Reading a nanobody interface one mutation at a time

A glutamate stands out from a helix of the target, a plant pectinesterase inhibitor domain-containing protein, with its negative charge set beside alanine, isoleucine and proline side chains. The binder facing this mixed surface is a 119-residue nanobody. All structures and outcomes here are model predictions, and experiments might show something different.

Target sequence: MATTVLKNATDNLNYIEGLIKQTPDPQQERALADCAELYIPVVKYVLPQAIEALSRGHYGFAKYNIADVGKQADNCEKGFSGSSAKSPLTDRNKLVRNLSDIVVAIINVLVKG

Starting nanobody: QVQLVESGGGLVQAGGSLRLSCAASGSISGRISGGWYRQAPGKQRELVATIYSGGSTDYADSVKGRFTISRDNAKNTVYLQMNSLKPEDTAVYYCRHLLFYGGTLDLYWGQGTQVTVSS

Modelled complex:
Amino acid sequence: MATTVLKNATDNLNYIEGLIKQTPDPQQERALADCAELYIPVVKYVLPQAIEALSRGHYGFAKYNIADVGKQADNCEKGFSGSSAKSPLTDRNKLVRNLSDIVVAIINVLVKG
Amino acid sequence: QVQLVESGGGLVQAGGSLRLSCAASGSISGRISGGWYRQAPGKQRELVATIYSGGSTDYADSVKGRFTISRDNAKNTVYLQMNSLKPEDTAVYYCRHLLFYGGTLDLYWGQGTQVTVSS
């Protein structure tokens, strides 16, 4: 399940990169750049470290990092609220947030027993 | 490899000015944004200023009207002009670039430069 979060976060980052190459609108460019800044560490460091932590039974560290992924997806979406156009990432951000919440819930069950 | 080289930090009296610079080196195919973060001892790193490829800028409320971010695209360099400095501005300042290198979008950070504002 944590690897599914990584796959979807990676897909989102690739999508963001493609949109940055195509967008003419400065306000959309700002929001997309800010989203790239949030998703790059998520994909390169936060999720791989959380997945490694799960494999070693370090559930508290993994939970903290996976919860942070959900927050970053929300923060990416919030960056479009000042734009005149709809966020192009709404469904993608929602999926990453929902998957991260599911993984946190699974970890909570594991630590309870 | 992309390297970021920061300069311009130091000790300055309150009310004074400093200009930070951050040059990116390497075969860069495009810079999307450049900016500055700062971190005071025992505090979280916070955004100070960002300049985007389209020219728009964003500033932390605490520095608006005092700090100005600018760029020189030919040199792949961003600058932070810091005026009316306050003791509260004392921190390590880190530059950060979001850019394409070898066709891949990534974040690059400088090593940090100390700014100390004496009262």

Numbering runs sequentially along each chain rather than following an antibody scheme. That glutamate is Glu37, on a mostly helical site stretching from the target's Glu17 to Lys44. Every mutation is in the nanobody's binding loops, CDR1 to CDR3, and each trial is compared with the parent sequence, the best design so far.

What happens with p.Tyr52Asn and p.Asp58Glu in CDR2 plus p.Arg96His in CDR3?

Result: The modelled interaction gets much weaker, and the nanobody cannot be placed reliably. In the parent sequence, Tyr52 lies against the target's Arg30 and Ala33 and hydrogen-bonds to Asp34, while Asp58 and Arg96 form salt bridges with target Arg30 and Glu37. Losing an aromatic ring, lengthening an acid and removing most of a positive charge could each contribute.

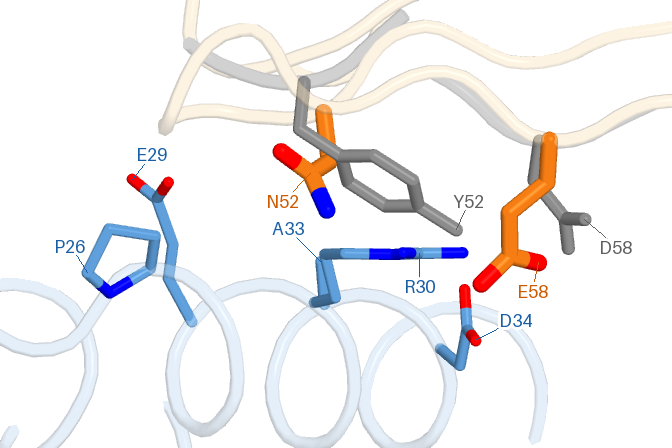
p.Tyr52Asn and p.Asp58Glu are overlaid on the earlier pose near target Arg30 and Asp34, with old side chains gray, new ones orange and target residues blue. Throughout, dashed lines are the polar contacts of just the one model drawn; only those that persist from model to model count as bonds in the text.

How does the design respond to p.Ser33Pro in CDR1 with p.Leu107Asn in CDR3?

Result: A far weaker modelled interaction, with no dependable placement. Ser33 only grazes the target's Glu37, whereas Leu107 covers Glu37, Ile40 and Pro41. Polar asparagine may suit that largely greasy patch poorly, and proline may distort CDR1.

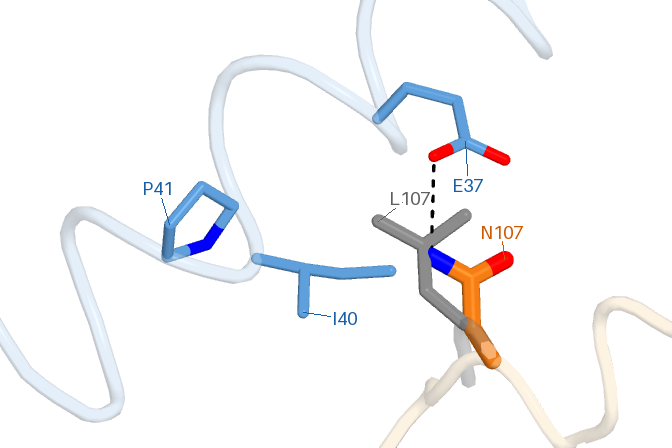
p.Leu107Asn is shown with target Glu37, Ile40 and Pro41.

What about p.Ser53Phe and p.Ser56Arg in CDR2, together with p.Leu107Ile?

Result: The modelled interaction weakens. Phe53 trades serine's hydrogen bond to target Glu29 for contact with Ile20. Arg56 reaches target Pro26 but brings positive charge near target Arg30, which serine only brushed. Ile107 misses Pro41, and Tyr52 loses its bond to Asp34. Lost bonds and repulsion plausibly outweigh the new packing.

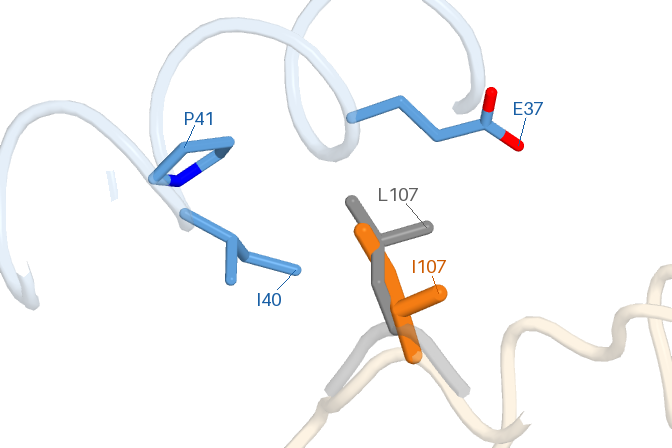
p.Leu107Ile appears beside target Glu37, Ile40 and Pro41.

What follows from p.Arg96Tyr, p.Phe100Pro and p.Asp106Asn, all in CDR3?

Result: The modelled interaction becomes much weaker, and the nanobody sits differently. Tyr96 touches target Pro41 instead of pairing with Glu37. Pro100 gives up phenylalanine's contacts with target Glu17, Ile20 and Lys21, and neutral Asn106 only skims Lys44, aspartate's salt-bridge partner.

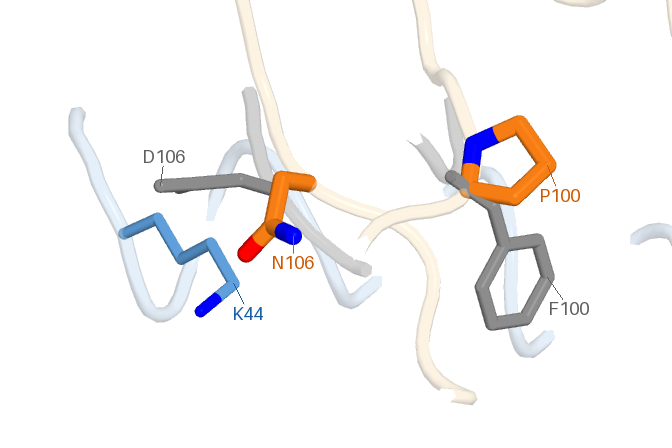
p.Phe100Pro and p.Asp106Asn are drawn with target Lys44, the old binder overlaid on the new pose.

Where do p.Ser33Ala and p.Asp58Phe lead?

Result: The modelled interaction is about unchanged, and the parent sequence stays. Ala33, like serine, grazes target Glu37. Phe58 gives up the salt bridge to target Arg30, while contacts appear elsewhere, including a backbone hydrogen bond from the nanobody's Gly103 to Lys21. That bridge seems dispensable in this setting.

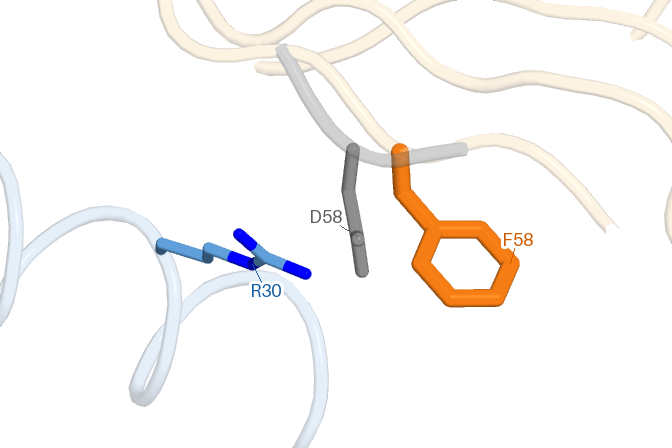
p.Asp58Phe is shown next to target Arg30.

What does p.Tyr52Gln do alone?

Result: It makes the modelled interaction much weaker. Glutamine makes only glancing contact with target Asp34, Glu37 and Leu38, and the neighboring links from Gly54 to target Glu29 and Asp58 to target Arg30 disappear. In this parent sequence, the ring probably helps seat CDR2.

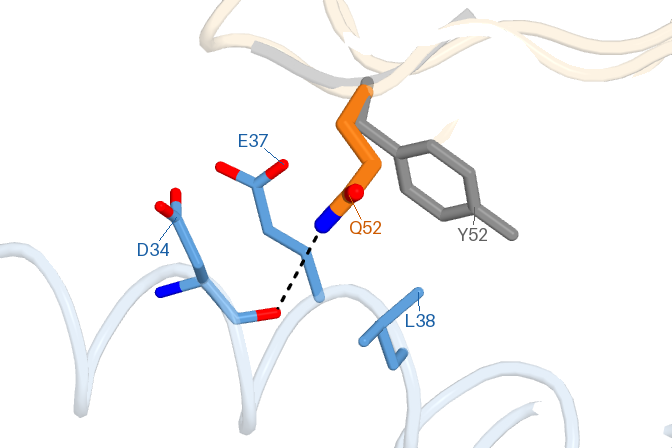
p.Tyr52Gln is drawn near target Asp34, Glu37 and Leu38, the old binder overlaid on the new pose.

And p.Leu105Phe, in CDR3?

Result: The modelled interaction is far weaker, leaving the binding position uncertain. Leu105 rests against target Glu17. Phenylalanine is also hydrophobic, but its larger, rigid ring may not fit there.

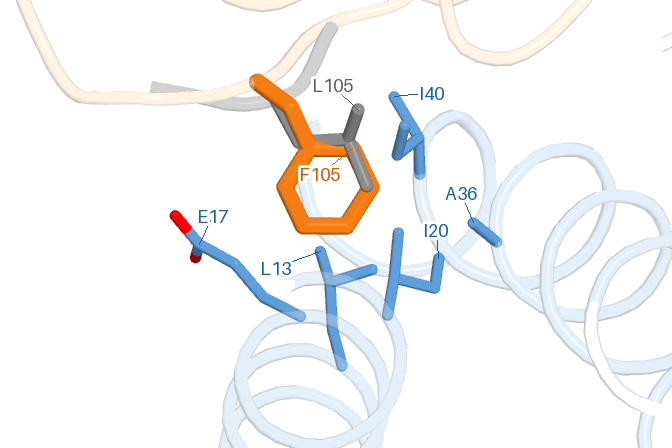
p.Leu105Phe is shown among target Leu13, Glu17, Ile20 and Ile40.

How do p.Leu105Val and p.Leu107Ile fare together?

Result: The modelled interaction gets much weaker, and no clear arrangement emerges. The leucines meet target Glu17 and the patch around Ile40, respectively. Both replacements branch close to the backbone, so shape may matter as well as greasiness.

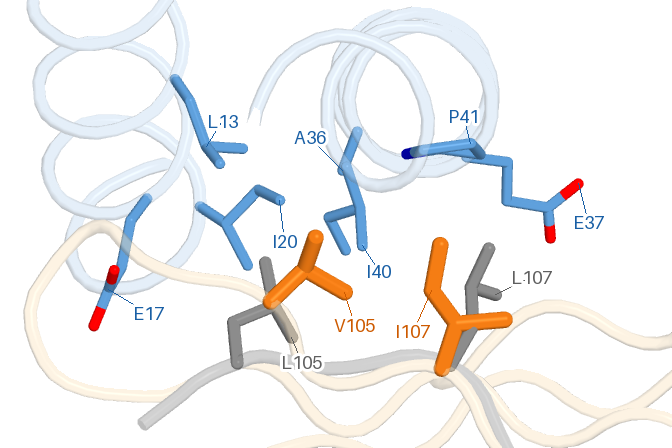
p.Leu105Val and p.Leu107Ile are overlaid on the earlier pose by target Glu17, Ile40 and Pro41.

What comes of p.Gly30Arg in CDR1?

Result: The modelled interaction gets stronger, and this becomes the parent sequence. Glycine makes no lasting contact, but arginine forms a salt bridge with target Glu29 and hydrogen-bonds to the backbone of Ile20. Its reach and charge apparently more than repay the loss of Gly54's bond to Glu29.

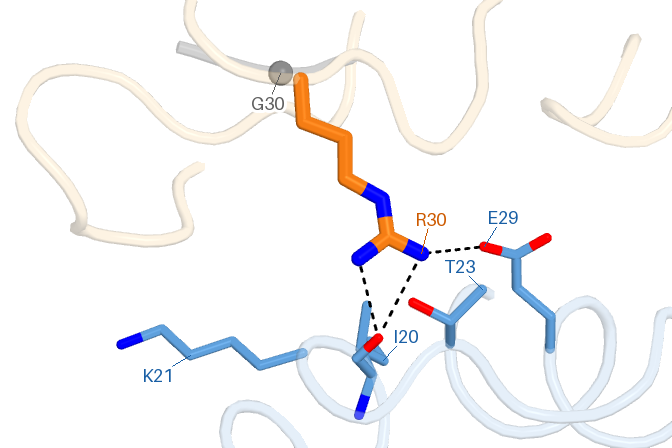
p.Gly30Arg is shown with target Ile20, Lys21, Thr23 and Glu29.

What is the effect of p.Arg96Tyr, p.Gly103Arg and p.Asp106Tyr?

Result: A much weaker modelled interaction, without a trustworthy structure. The tyrosines remove the charges that pair with target Glu37 and Lys44. Gly103 bonds through its backbone to target Lys21, so arginine there might add both crowding and repulsion.

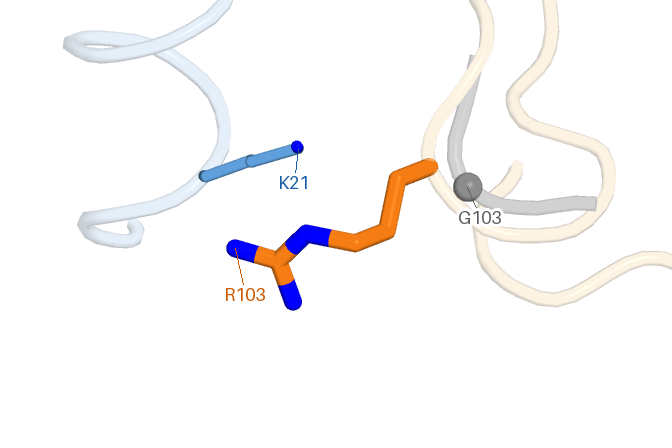
p.Gly103Arg is overlaid on the earlier pose beside target Lys21.

How about p.Tyr52Glu, p.Phe100Ser and p.Leu105Phe?

Result: The modelled interaction weakens greatly, and the nanobody's position is unresolved. Glu52 would put an acid near target Asp34, and Ser100 lacks the ring that covers Ile20. Since p.Leu105Phe is damaging alone on the starting design, the others' share is unclear.

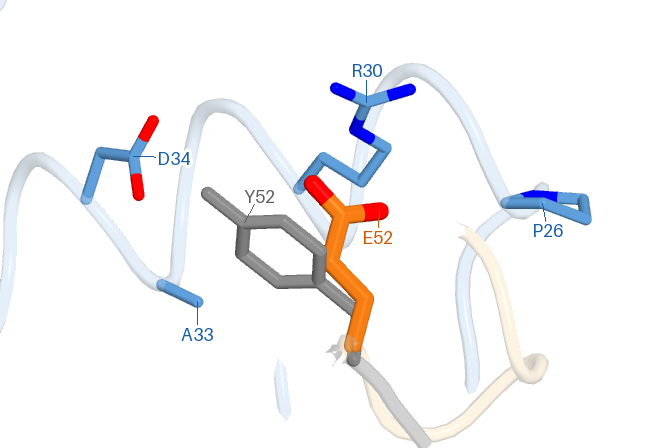
p.Tyr52Glu is overlaid on the earlier pose near target Arg30, Ala33 and Asp34.

What do p.Tyr52Phe, p.Arg96Ser and p.Asp106Val bring?

Result: The modelled interaction is much weaker, with no settled fit. Phe52 keeps the ring but lacks the hydroxyl for bonding to target Asp34, and neither Ser96 nor Val106 can form the salt bridges to Glu37 and Lys44.

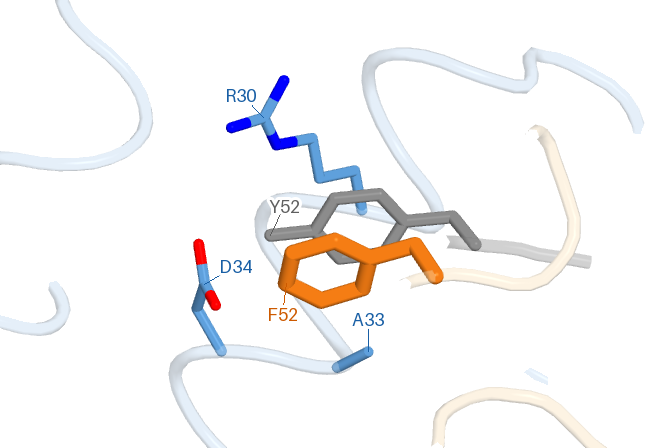
p.Tyr52Phe appears with target Arg30, Ala33 and Asp34.

What happens when p.Arg30Gln and p.Tyr52Asp join p.Leu98Asn in CDR3?

Result: The modelled interaction falls sharply, and placement is unreliable. Gln30 lacks the charge that pairs with target Glu29, and Asp52 could repel Asp34. Asn98 puts a polar group where leucine covers the target's nonpolar Ala33 and Ala36.

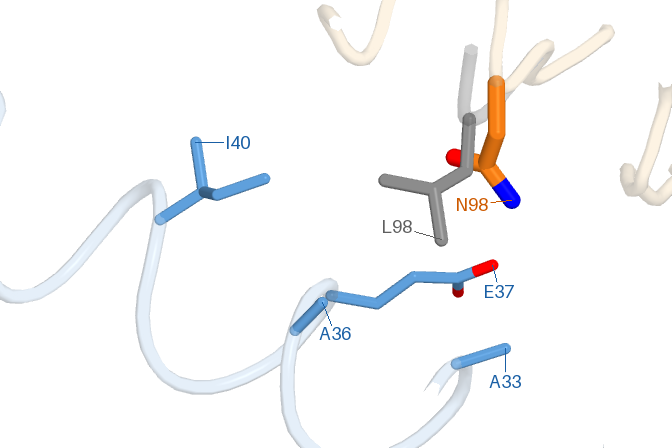
p.Leu98Asn is overlaid on the earlier pose by target Ala33 and Ala36.

What does p.Leu98Pro do by itself?

Result: The modelled interaction gets far weaker, with no convincing complex. Proline probably cannot reach across the target's Ala33 and Ala36 as leucine does, and it may also bend CDR3.

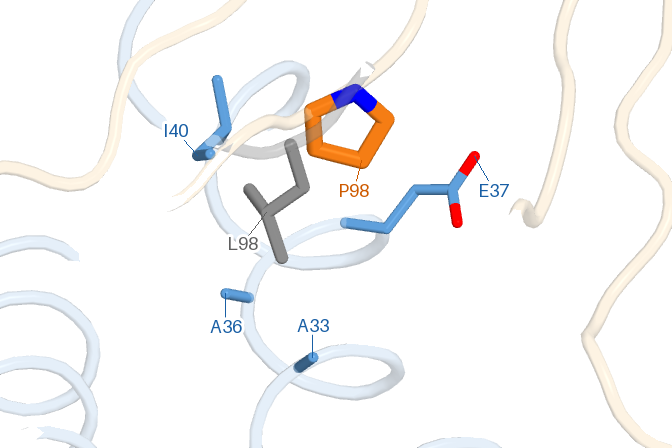
p.Leu98Pro is shown with target Ala33, Ala36, Glu37 and Ile40.

How does p.Ser33Arg combined with p.Tyr52Gln turn out?

Result: The modelled interaction strengthens, and both mutations enter the parent sequence. Ser33 by now hydrogen-bonds to target Glu37. Arginine instead forms salt bridges with Asp34 and Glu37, lies against target Ala33 and bonds to the backbone of target Arg30. Gln52 only brushes that arginine and Glu29. The nanobody's Arg33 seems to take over much of tyrosine's territory, which could explain why glutamine is now tolerated, though this trial does not separate the two.

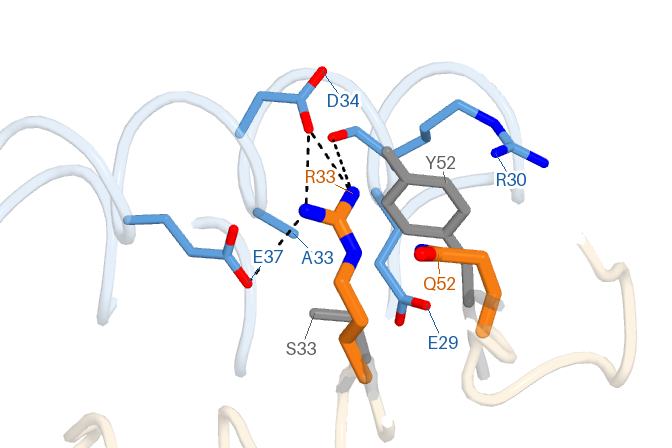
p.Ser33Arg and p.Tyr52Gln are shown with target Glu29, Arg30, Asp34 and Glu37.

What about p.Leu98Ile?

Result: The modelled interaction gets weaker. Isoleucine keeps target Ala33 but exchanges Ala36 for Glu37. The nanobody's Tyr37 gains a hydrogen bond to Glu37, while its Arg30 loses the bridge to Glu29. Even an isomer of leucine appears to shift the fit.

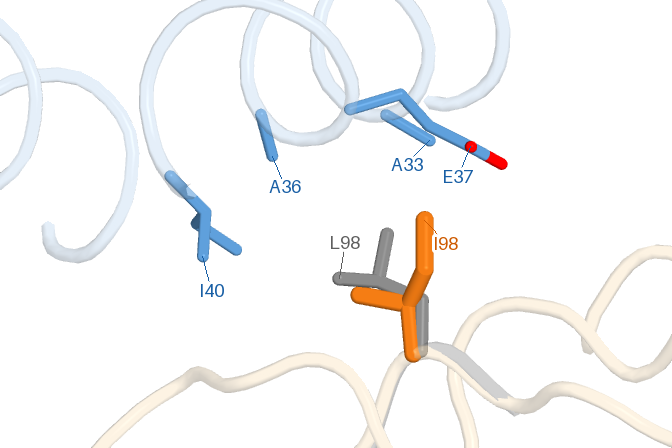
p.Leu98Ile is drawn beside target Ala33, Ala36 and Glu37.

Where do p.Ser29Asp in CDR1, p.Gln52Tyr and p.Thr104Asp in CDR3 take the design?

Result: To a weaker modelled interaction. Position 29 stays clear of the target, and the restored Tyr52 rests against and hydrogen-bonds to target Arg30. Asp104, however, places negative charge near target Glu17, which threonine only grazed. That repulsion is a plausible cause.

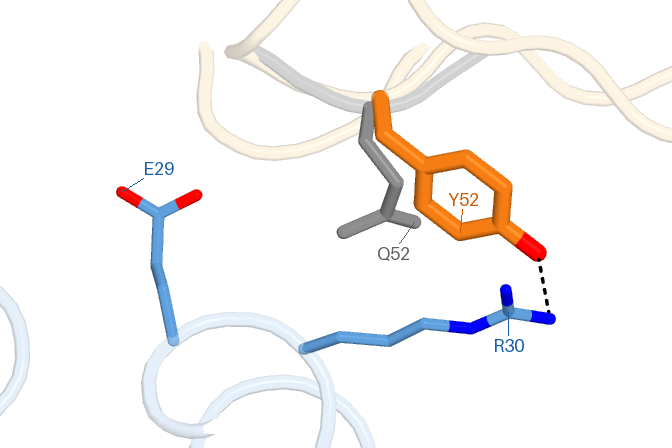
p.Gln52Tyr is shown with target Glu29 and Arg30.

What results from p.Ser29Asp and p.Arg31Ile in CDR1 with p.Arg96Lys?

Result: The modelled interaction gets stronger, and all three are kept. Positions 29 and 31 make no lasting target contact before or after, and Lys96 preserves the salt bridge to Glu37. The nanobody's Gln52 gains a hydrogen bond to target Glu29 as its Arg30 loses the bridge there. These contacts do not clearly explain the gain.

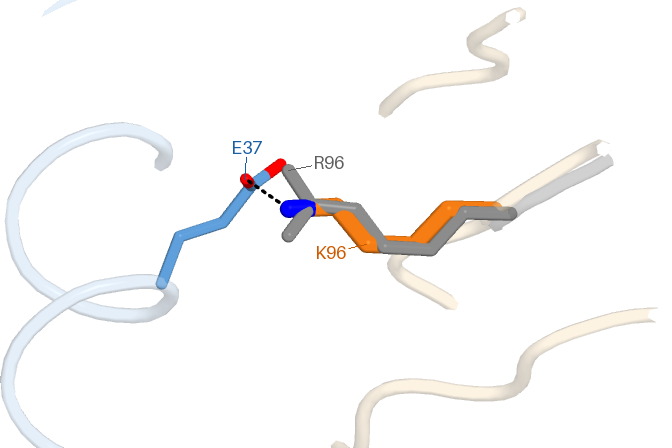
p.Arg96Lys is shown with target Glu37.

This design is the best overall, with a confidently predicted interface and a modelled interaction much stronger than the start. It carries p.Ser29Asp, p.Gly30Arg, p.Arg31Ile, p.Ser33Arg, p.Tyr52Gln and p.Arg96Lys.

Final nanobody: QVQLVESGGGLVQAGGSLRLSCAASGSIDRIIRGGWYRQAPGKQRELVATIQSGGSTDYADSVKGRFTISRDNAKNTVYLQMNSLKPEDTAVYYCKHLLFYGGTLDLYWGQGTQVTVSS

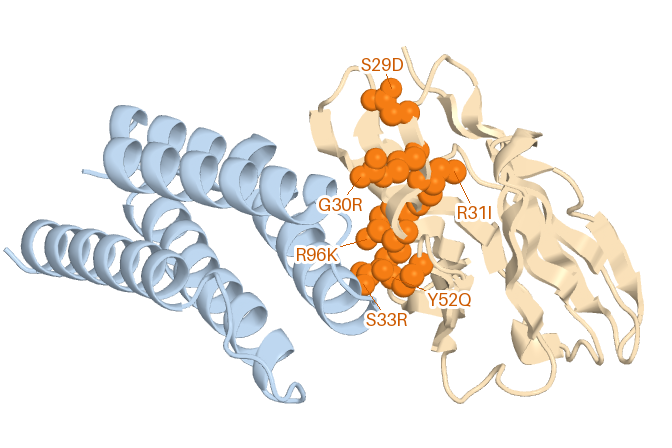
The whole final complex shows the target in pale blue, the binder in pale orange and side chains changed from the start as orange spheres.

For this target, the predictions favor positive side chains facing Asp34 and Glu37, supplied by the nanobody's Arg33 and Lys96, and an acid at 106 facing Lys44. Target Glu29 takes hydrogen bonds from Gln52 and Ser53. Arginine at binder position 30 helps when introduced, though its salt bridge does not persist. Position 52 favors tyrosine over glutamine in the starting design, but accepts glutamine alongside Arg33.

The predictions also favor closely fitted hydrophobic side chains in CDR3: Leu98 over the target's Ala33 and Ala36, Phe100 over Ile20, Leu105 against Glu17 and Leu107 over Ile40 and Pro41. Single mutations argue against proline or isoleucine at 98 and phenylalanine at 105. Combined mutations suggest, less firmly, avoiding neutral residues at 96 and 106, polar ones on the hydrophobic patches, and like charges beside the target's Glu17 or Arg30.